Client: The target is secoisolariciresinol dehydrogenase from Fabaceae: MASVSAVSAFVKRLEGKVAIITGGASGLGAATARLFSKHGAKVVIADIQDDLGLSVAKDLESASYVHCDVTKEEDVENAVNTTVSKHGKLDIMLNNAGISDKIKTSILDKTTTSLILRE

My starting minibinder is: MEEKIEEIKEMRRRVSDIFMDIKLILSEEMEEAMNNPGPDSEEERNELIQIMIQFTKQFFQMMEQLEKLLEEAEEEEEQQ

Modelled complex:
């Protein structure tokens, strides 16, 4: 327990990690976005609620927003491709709005590091 | 062949490392919420619990997928 406290004092646990949070403009998704940003992550908020999503991103140190309708596979692929182009990688993808497992296979082929979370 | 197996093992290590970091974050946030109670403390704890449930469920799903990929790669090696 003491070593856990010492580690968090020196290094943010998600420092350098890149995360996409679908449904990140409100509710549990926004809470997760704030948590990840607090701990050093670069967060991409992927939602259809543009005003709310931009507002959440503005409140966070290293966050951005992308319009993404998760029912459209093209939007999900665009969110991933844009994130990888901008940040060089994708480490975490939170499926807060529901994304098909079939899309995860294509995403894994494009990145060397991906944790794709569904539901 | 050997490289494919090692890539899958490396992905498994990285997924485990990320999940461990998230577990530690949630433990630290829960401890902070319990030590500094405020008007929203119960809602804050419930959010942390829901986030943890979501990540734990998806961690096991990802690990299951990686184990299947590893098994398939090892079977291909044996057929050669």
């Amino acid at each position: 327990m003491a070593s856990v406290s010492a580690v968090s004092a020196f290094v943010k646990r998600l420092e350098g990690k890149v995360a996409i949070i679908t449904g990140g403009a409100s509710g549990l998704g926004a809470a997760t976005a704030r948590l990840f940003s607090k701990h050093g992550a670069k967060v991409v908020i992927a939602d259809i609620q543009d005003d709310l999503g931009l507002s959440v991103a503005k409140d966070l140190e290293s966050a951005s927003y992308v319009h993404c309708d998760v029912t459209k596979e093209e939007d999900v692929e665009n969110a991933v491709n844009t994130t990888v182009s901008k940040h060089g990688k994708l480490d975490i993808m939170l499926n807060n709005a529901g994304i098909s497992d079939k899309i995860k296979t294509s995403i894994l082929d494009k990145t060397t590091t991906s944790l794709i979370l569904r539901e | 062949m050997e490289e494919k197996i090692e890539e899958i093992k490396e992905m498994r290590r990285r997924v485990s490392d990320i999940f461990m970091d998230i577990k530690l974050i949630l433990s630290e946030e829960m401890e902070e919420a319990m030590n500094n109670p405020g008007p929203d403390s119960e809602e804050e704890r419930n959010e942390l619990i829901q986030i943890m449930i979501q990540f734990t469920k998806q961690f096991f799903q990802m690990m299951e997928q990686l184990e299947k990929l590893l098994e398939e790669a090892e079977e291909e090696e044996e057929q050669q």

Consultant: All structures and binding effects here are computed, not measured.

Client: Does M11R with Q54F strengthen, weaken or preserve binding?

Consultant: Strengthens it, by this estimate, so this mutant becomes the reference. In the binder's first helix, M11 only grazes target L108, while the longer R11 rests against it. In the second helix, Q54 meets target L94, while F54 also reaches L28, N96 and R118. A ring plausibly suits those leucines better than an amide, though either edit could account for the gain.

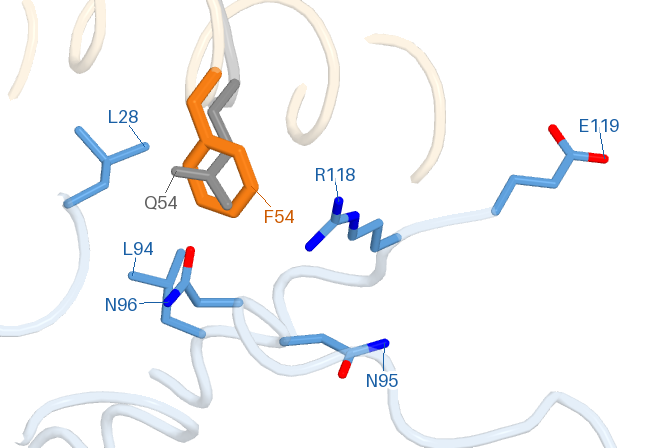
Q54F beside target L28, L94, N96 and R118, with the old side chain gray, the new one orange and target residues blue. Only one of the repeated predictions is pictured each time, with dashes for its possible hydrogen bonds; the text counts only contacts that most of the models share.

Client: Do R14K, I25V, F55Y and M62P make the association less stable?

Consultant: Yes, it is predicted to be less stable. Binder K14 loses arginine's hydrogen bond to target S114, and Y55 loses target F36 and I116. V25 and P62 keep their partners, but proline may strain the second helix.

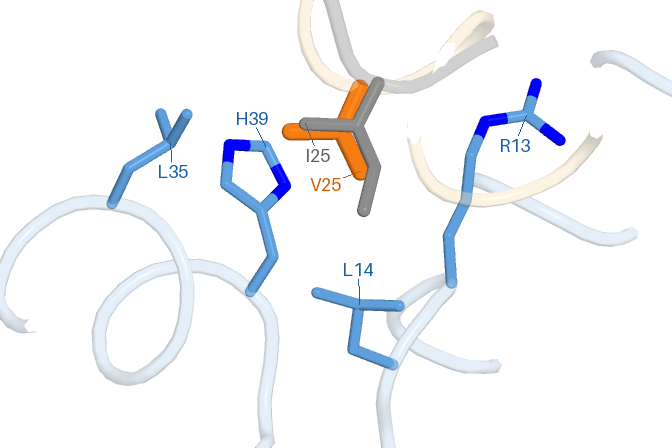
I25V among target R13, L14, L35 and H39.

Client: E7K with I8V: keep or toss?

Consultant: Either; predicted binding is about the same, so the reference stays. Neither binder position holds a steady contact with the target, before or after.

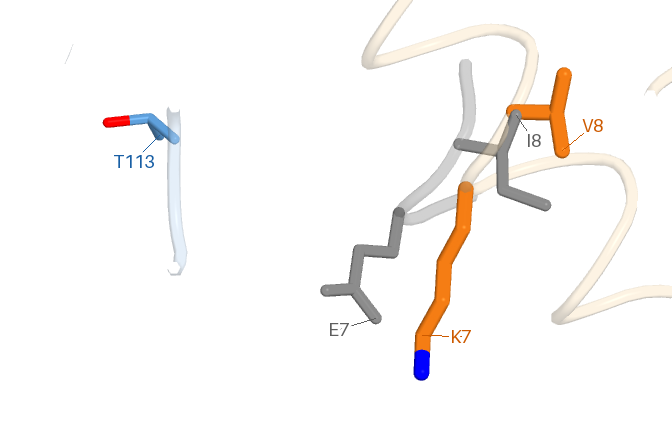
E7K and I8V, with target T113.

Client: Are I25D, L26F, E28A and Q58D bad news for binding?

Consultant: Yes, very bad: no reliable complex is predicted. In the reference, binder I25 nestles among target R13, L14, L35 and H39, L26 leans on L35, and E28 forms a salt bridge with R13. Alanine cannot make that bridge, and burying aspartate beside leucines is probably costly. Binder Q58's hydrogen bonds to the target backbone are also at stake.

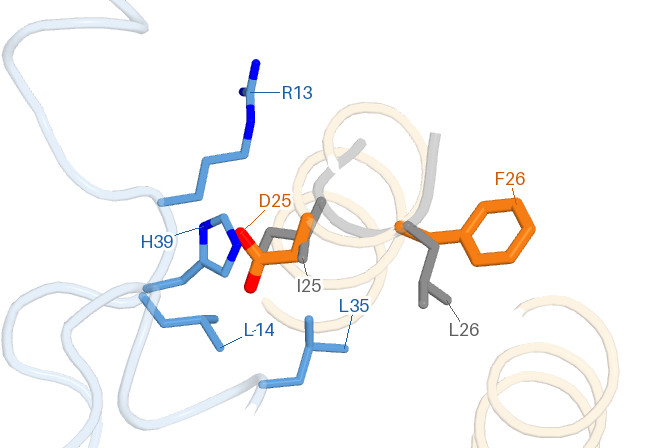
I25D and L26F laid onto the reference pose, near target R13, L14, L35 and H39.

Client: Good or bad for binding: I18A, E29W, I51E and Q58F?

Consultant: Very bad, in the prediction, with no dependable pose. Tryptophan cannot replace binder E29's salt bridge to target K38, and E51 brings charge to where isoleucine covers target L28, A31 and L35. A18 offers target I92 less surface, and F58 has no hydrogen-bonding side chain. Any of these could contribute.

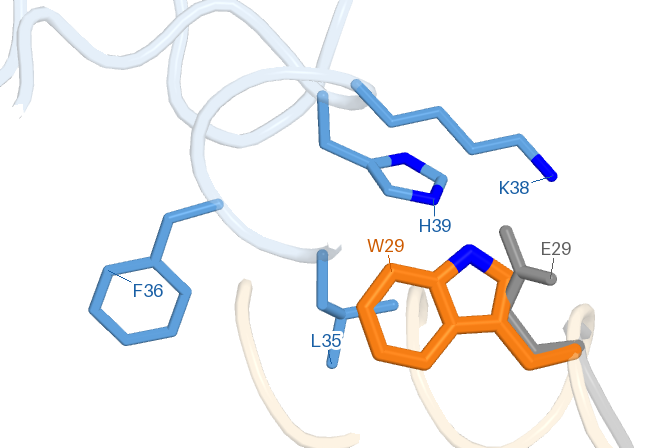
E29W laid onto the reference pose, near target L35, F36, K38 and H39.

Client: What is your estimate for L24Q, I25Q, F54Q and F55D?

Consultant: They weaken binding greatly, by this estimate, leaving no credible placement. All swap hydrophobic side chains for polar ones. That probably dismantles the binder's nonpolar cover both around target R13 and L14, from positions 24 and 25, and around target L94, from 54 and 55.

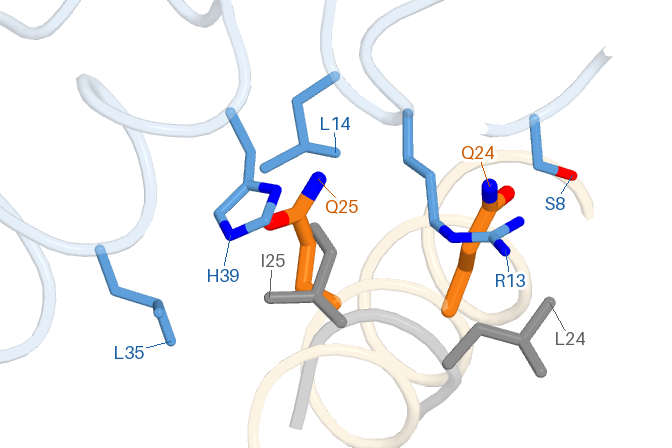
I25Q and L24Q laid onto the reference pose, near target R13, L14, L35 and H39.

Client: Do R11K, E28K, E29Y and Q58P destabilize the association?

Consultant: Yes, severely in the model, which cannot settle on a pose. The binder gives up the acids that pair with target R13 and K38, and K28 may repel R13. Proline could also distort the second helix. R11K is chemically milder, but its effect cannot be separated.

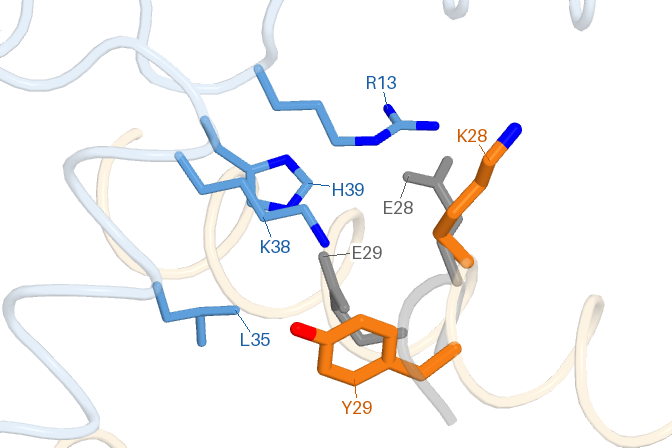
E29Y and E28K laid onto the reference pose, near target R13, L35, K38 and H39.

Client: I22W, L24W, Q50S and Q65M: keep or toss?

Consultant: Toss; predicted binding is much worse. Binder W22 and W24 still touch target F36 and R13, and positions 50 and 65 have little contact to lose. Binder L26 leaves target L35, while D21 gains a salt bridge to target R13. The bulky rings may unseat the helix, but the contacts don't explain so large a drop.

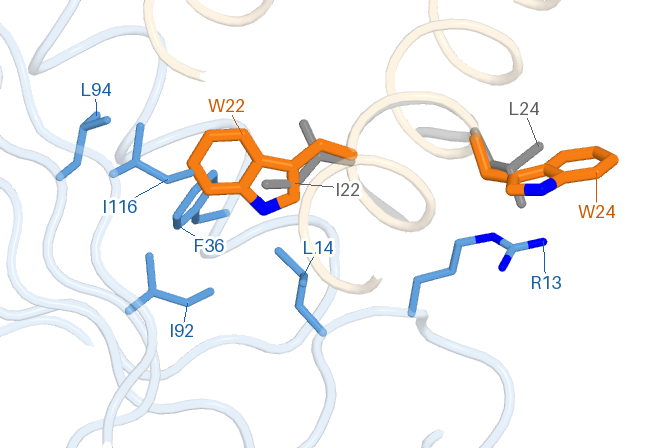
I22W and L24W near target R13, L14, F36 and I92.

Client: Would R14A, L24S, E29R and Q58R be bad news?

Consultant: Yes, very bad by prediction, with no trustworthy complex. Binder R29 and R58 would sit near target K38 and R118, so repulsion is plausible. A14 cannot keep the hydrogen bond to target S114, and S24 offers target R13 less surface.

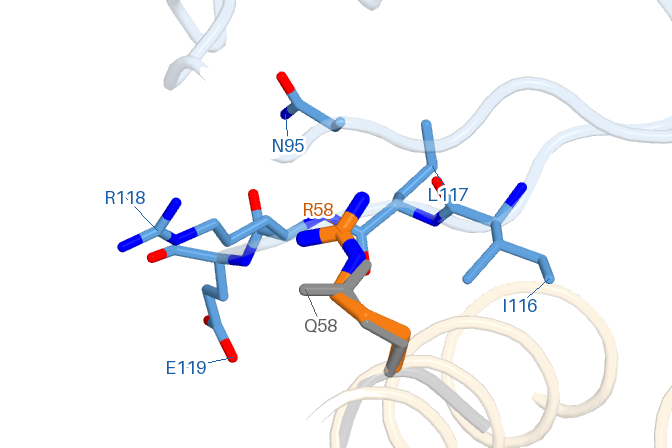
Q58R laid onto the reference pose, near target N95, I116, L117 and R118.

Client: Good or bad: I22H, E28H, F54Y and F55Y?

Consultant: Very bad, as modelled. Binder H22 stays on target F36, but H28 loses the salt bridge to target R13, although binder D21 picks one up. Y54 hydrogen-bonds to the backbone of target N95 yet leaves L28 and R118, and Y55 leaves I116. The new polar contacts apparently don't repay the losses.

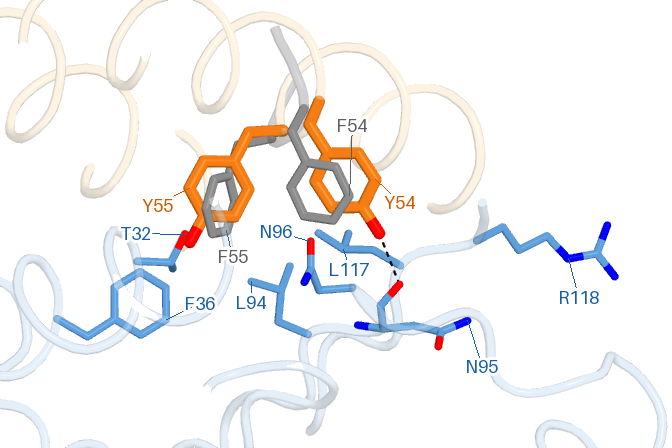
F54Y and F55Y near target T32, F36, L94 and N95.

Client: Does E10R with E43A strengthen, weaken or preserve binding?

Consultant: Preserves it, by this estimate, and the reference stays. Neither binder position engages the target steadily in either form, which probably explains why their charge matters little.

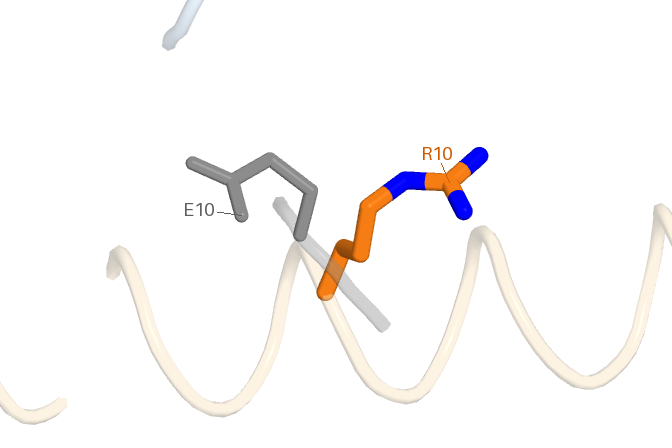
E10R, with no target residue close enough to draw.

Client: Do I18H, I51L, Q58D and Q65M make the association less stable?

Consultant: No, predicted stability is about the same, so they aren't carried forward. Binder D58 loses glutamine's contacts with target I116, L117 and R118, and L51 loses target L35. Possibly in compensation, H18 adds target D91 and M65 reaches target K104 and L108. Q58D is therefore tolerable here, which points to its companions in the earlier mutant carrying it.

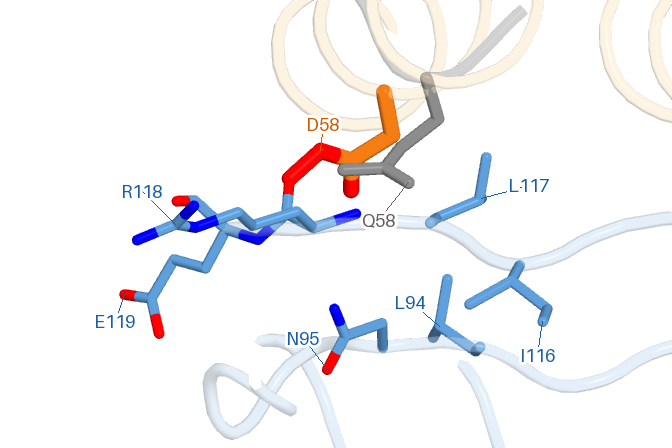
Q58D near target L94, I116, L117 and R118.

Client: E7K, F55V, K68R and E71K: keep or toss?

Consultant: Keep; predicted binding improves, making this the reference. Binder F55 contacts target T32, F36, L94 and I116, whereas V55 just brushes L94. Meanwhile, binder F54 and Q58 gain target N95, with Q58 hydrogen-bonding to its backbone and leaving I116 and R118. The smaller valine may let the helix settle differently, but no mutant isolates it. K7 and K71 make no lasting contact, and R68 lies near the like-charged target R118, hardly an obvious benefit.

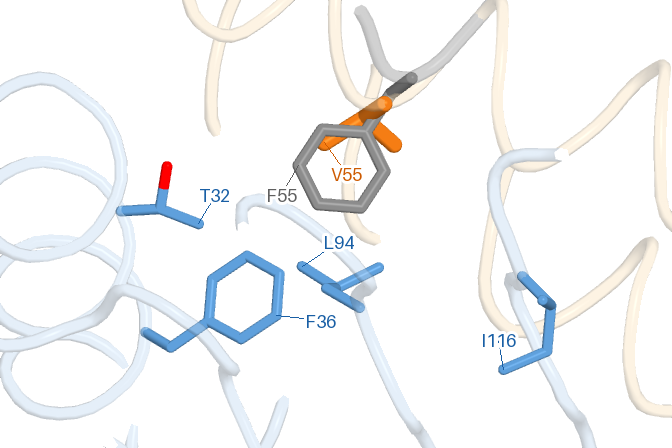
F55V near target T32, F36, L94 and I116.

Client: Are R11L, I51S, F54W and R68Q bad news?

Consultant: Yes, predicted binding falls sharply. Leucine cannot make the hydrogen bonds that binder R11 now donates to the backbone of target L108 and T111. S51 loses isoleucine's snug fit against target A31 and L35, and W54 shifts from target N95 and N96 toward G29 and T32. Any relief from removing the charge at binder position 68 seems outweighed.

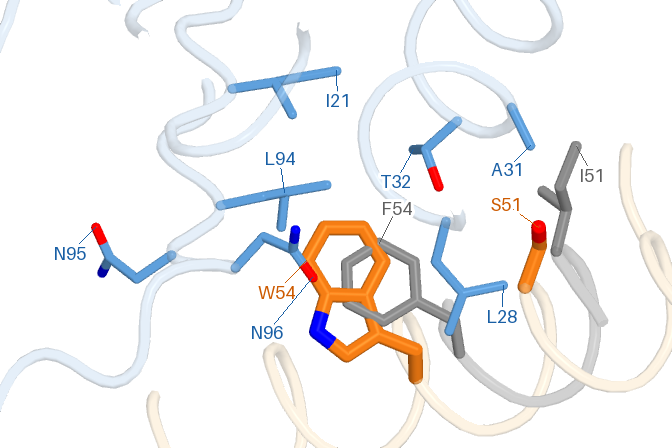
F54W and I51S near target L28, A31, T32 and L94.

Client: Good or bad: L24I, L26G, E29A and I51L?

Consultant: Very bad, by this prediction. Binder G26 and L51 lose target L35, and A29 only skims it, also giving up the salt bridge to target K38 and the hydrogen bond to H39. I24 stays on target R13. Since I51L is tolerated in another mutant, I suspect positions 26 and 29, especially as glycine tends to loosen helices.

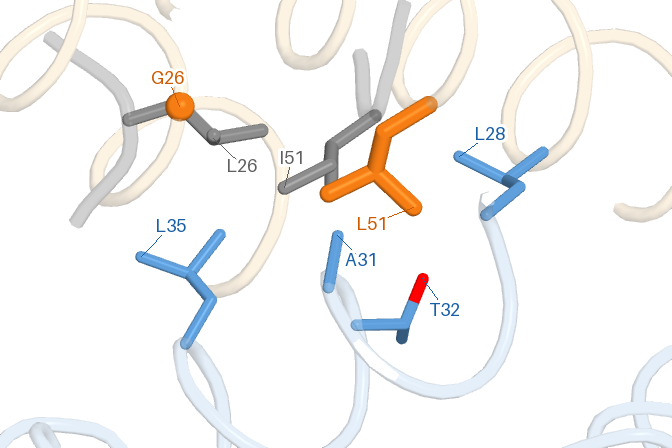
I51L and L26G near target L28, A31, T32 and L35.

Client: What is your estimate for I8V with Q61L?

Consultant: Binding is preserved, by this estimate, and the reference stands. Binder position 8 stays clear of the target. L61 loses glutamine's contact with target L117 and its hydrogen bond to the R118 backbone, suggesting these add little.

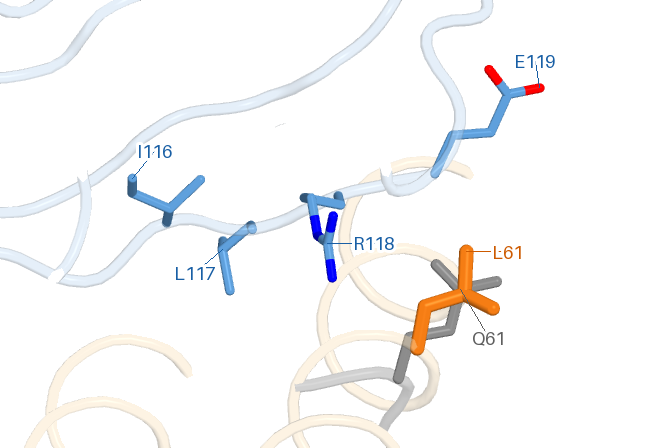
Q61L near target L117 and R118.

Client: Do D21E and L24F make the association less stable?

Consultant: No, computed stability barely changes, so the reference stays. Both binder positions still lie against target R13, and the longer E21 adds a salt bridge. With binder E28 already paired to that arginine, another acid may be redundant.

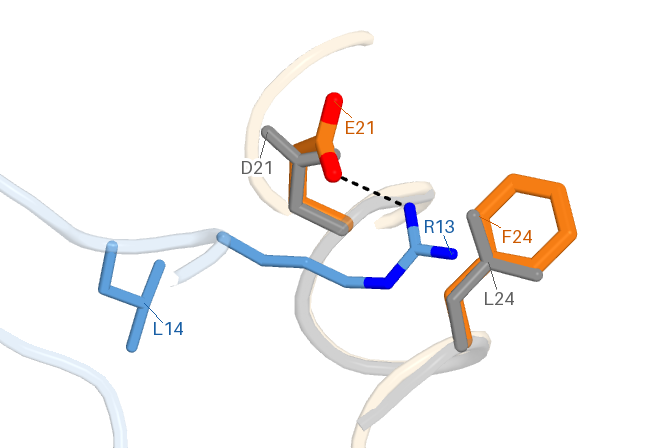
D21E and L24F near target R13 and L14.

Client: Which design is best overall, and what does this target want?

Consultant: The best carries E7K, M11R, Q54F, F55V, K68R and E71K. It is predicted to bind far better than the start, with a confidently modelled interface: MEEKIEKIKERRRRVSDIFMDIKLILSEEMEEAMNNPGPDSEEERNELIQIMIFVTKQFFQMMEQLERLLKEAEEEEEQQ

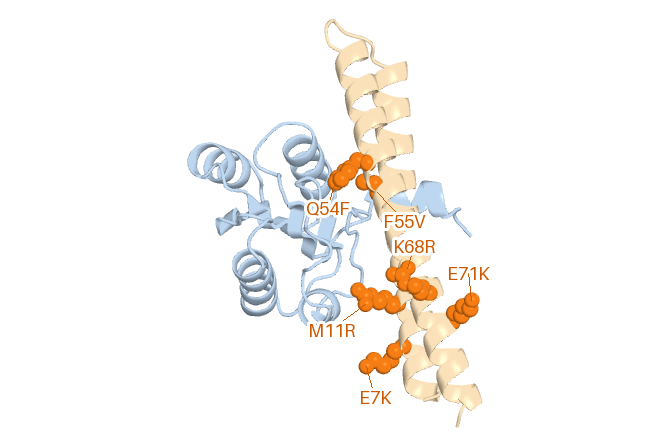
The final complex, with the target pale blue, the binder pale orange and side chains that differ from the start as orange spheres.

Consultant: The predictions favor a hydrophobic center flanked by matching charges, although grouped edits leave each position's share uncertain. Binder I22, I25, L26 and I51 supply medium-sized nonpolar side chains for target L14, A31, L35 and F36. Phenylalanine at binder position 54 covers target L28 and L94, and its neighbor at 55 can be as small as valine.

At the edges, they favor binder E28 and E29 opposite target R13 and K38, and R11 reaching the backbone of target L108 and T111. Binder positions 18, 58 and 61 tolerate some change, while 7, 8, 10 and 43 seem to matter little.

They disfavor mutants that put polar or charged groups into the hydrophobic center, crowd it with tryptophan or tyrosine, remove or reverse the acids at 28 and 29, or introduce proline or glycine into the helices.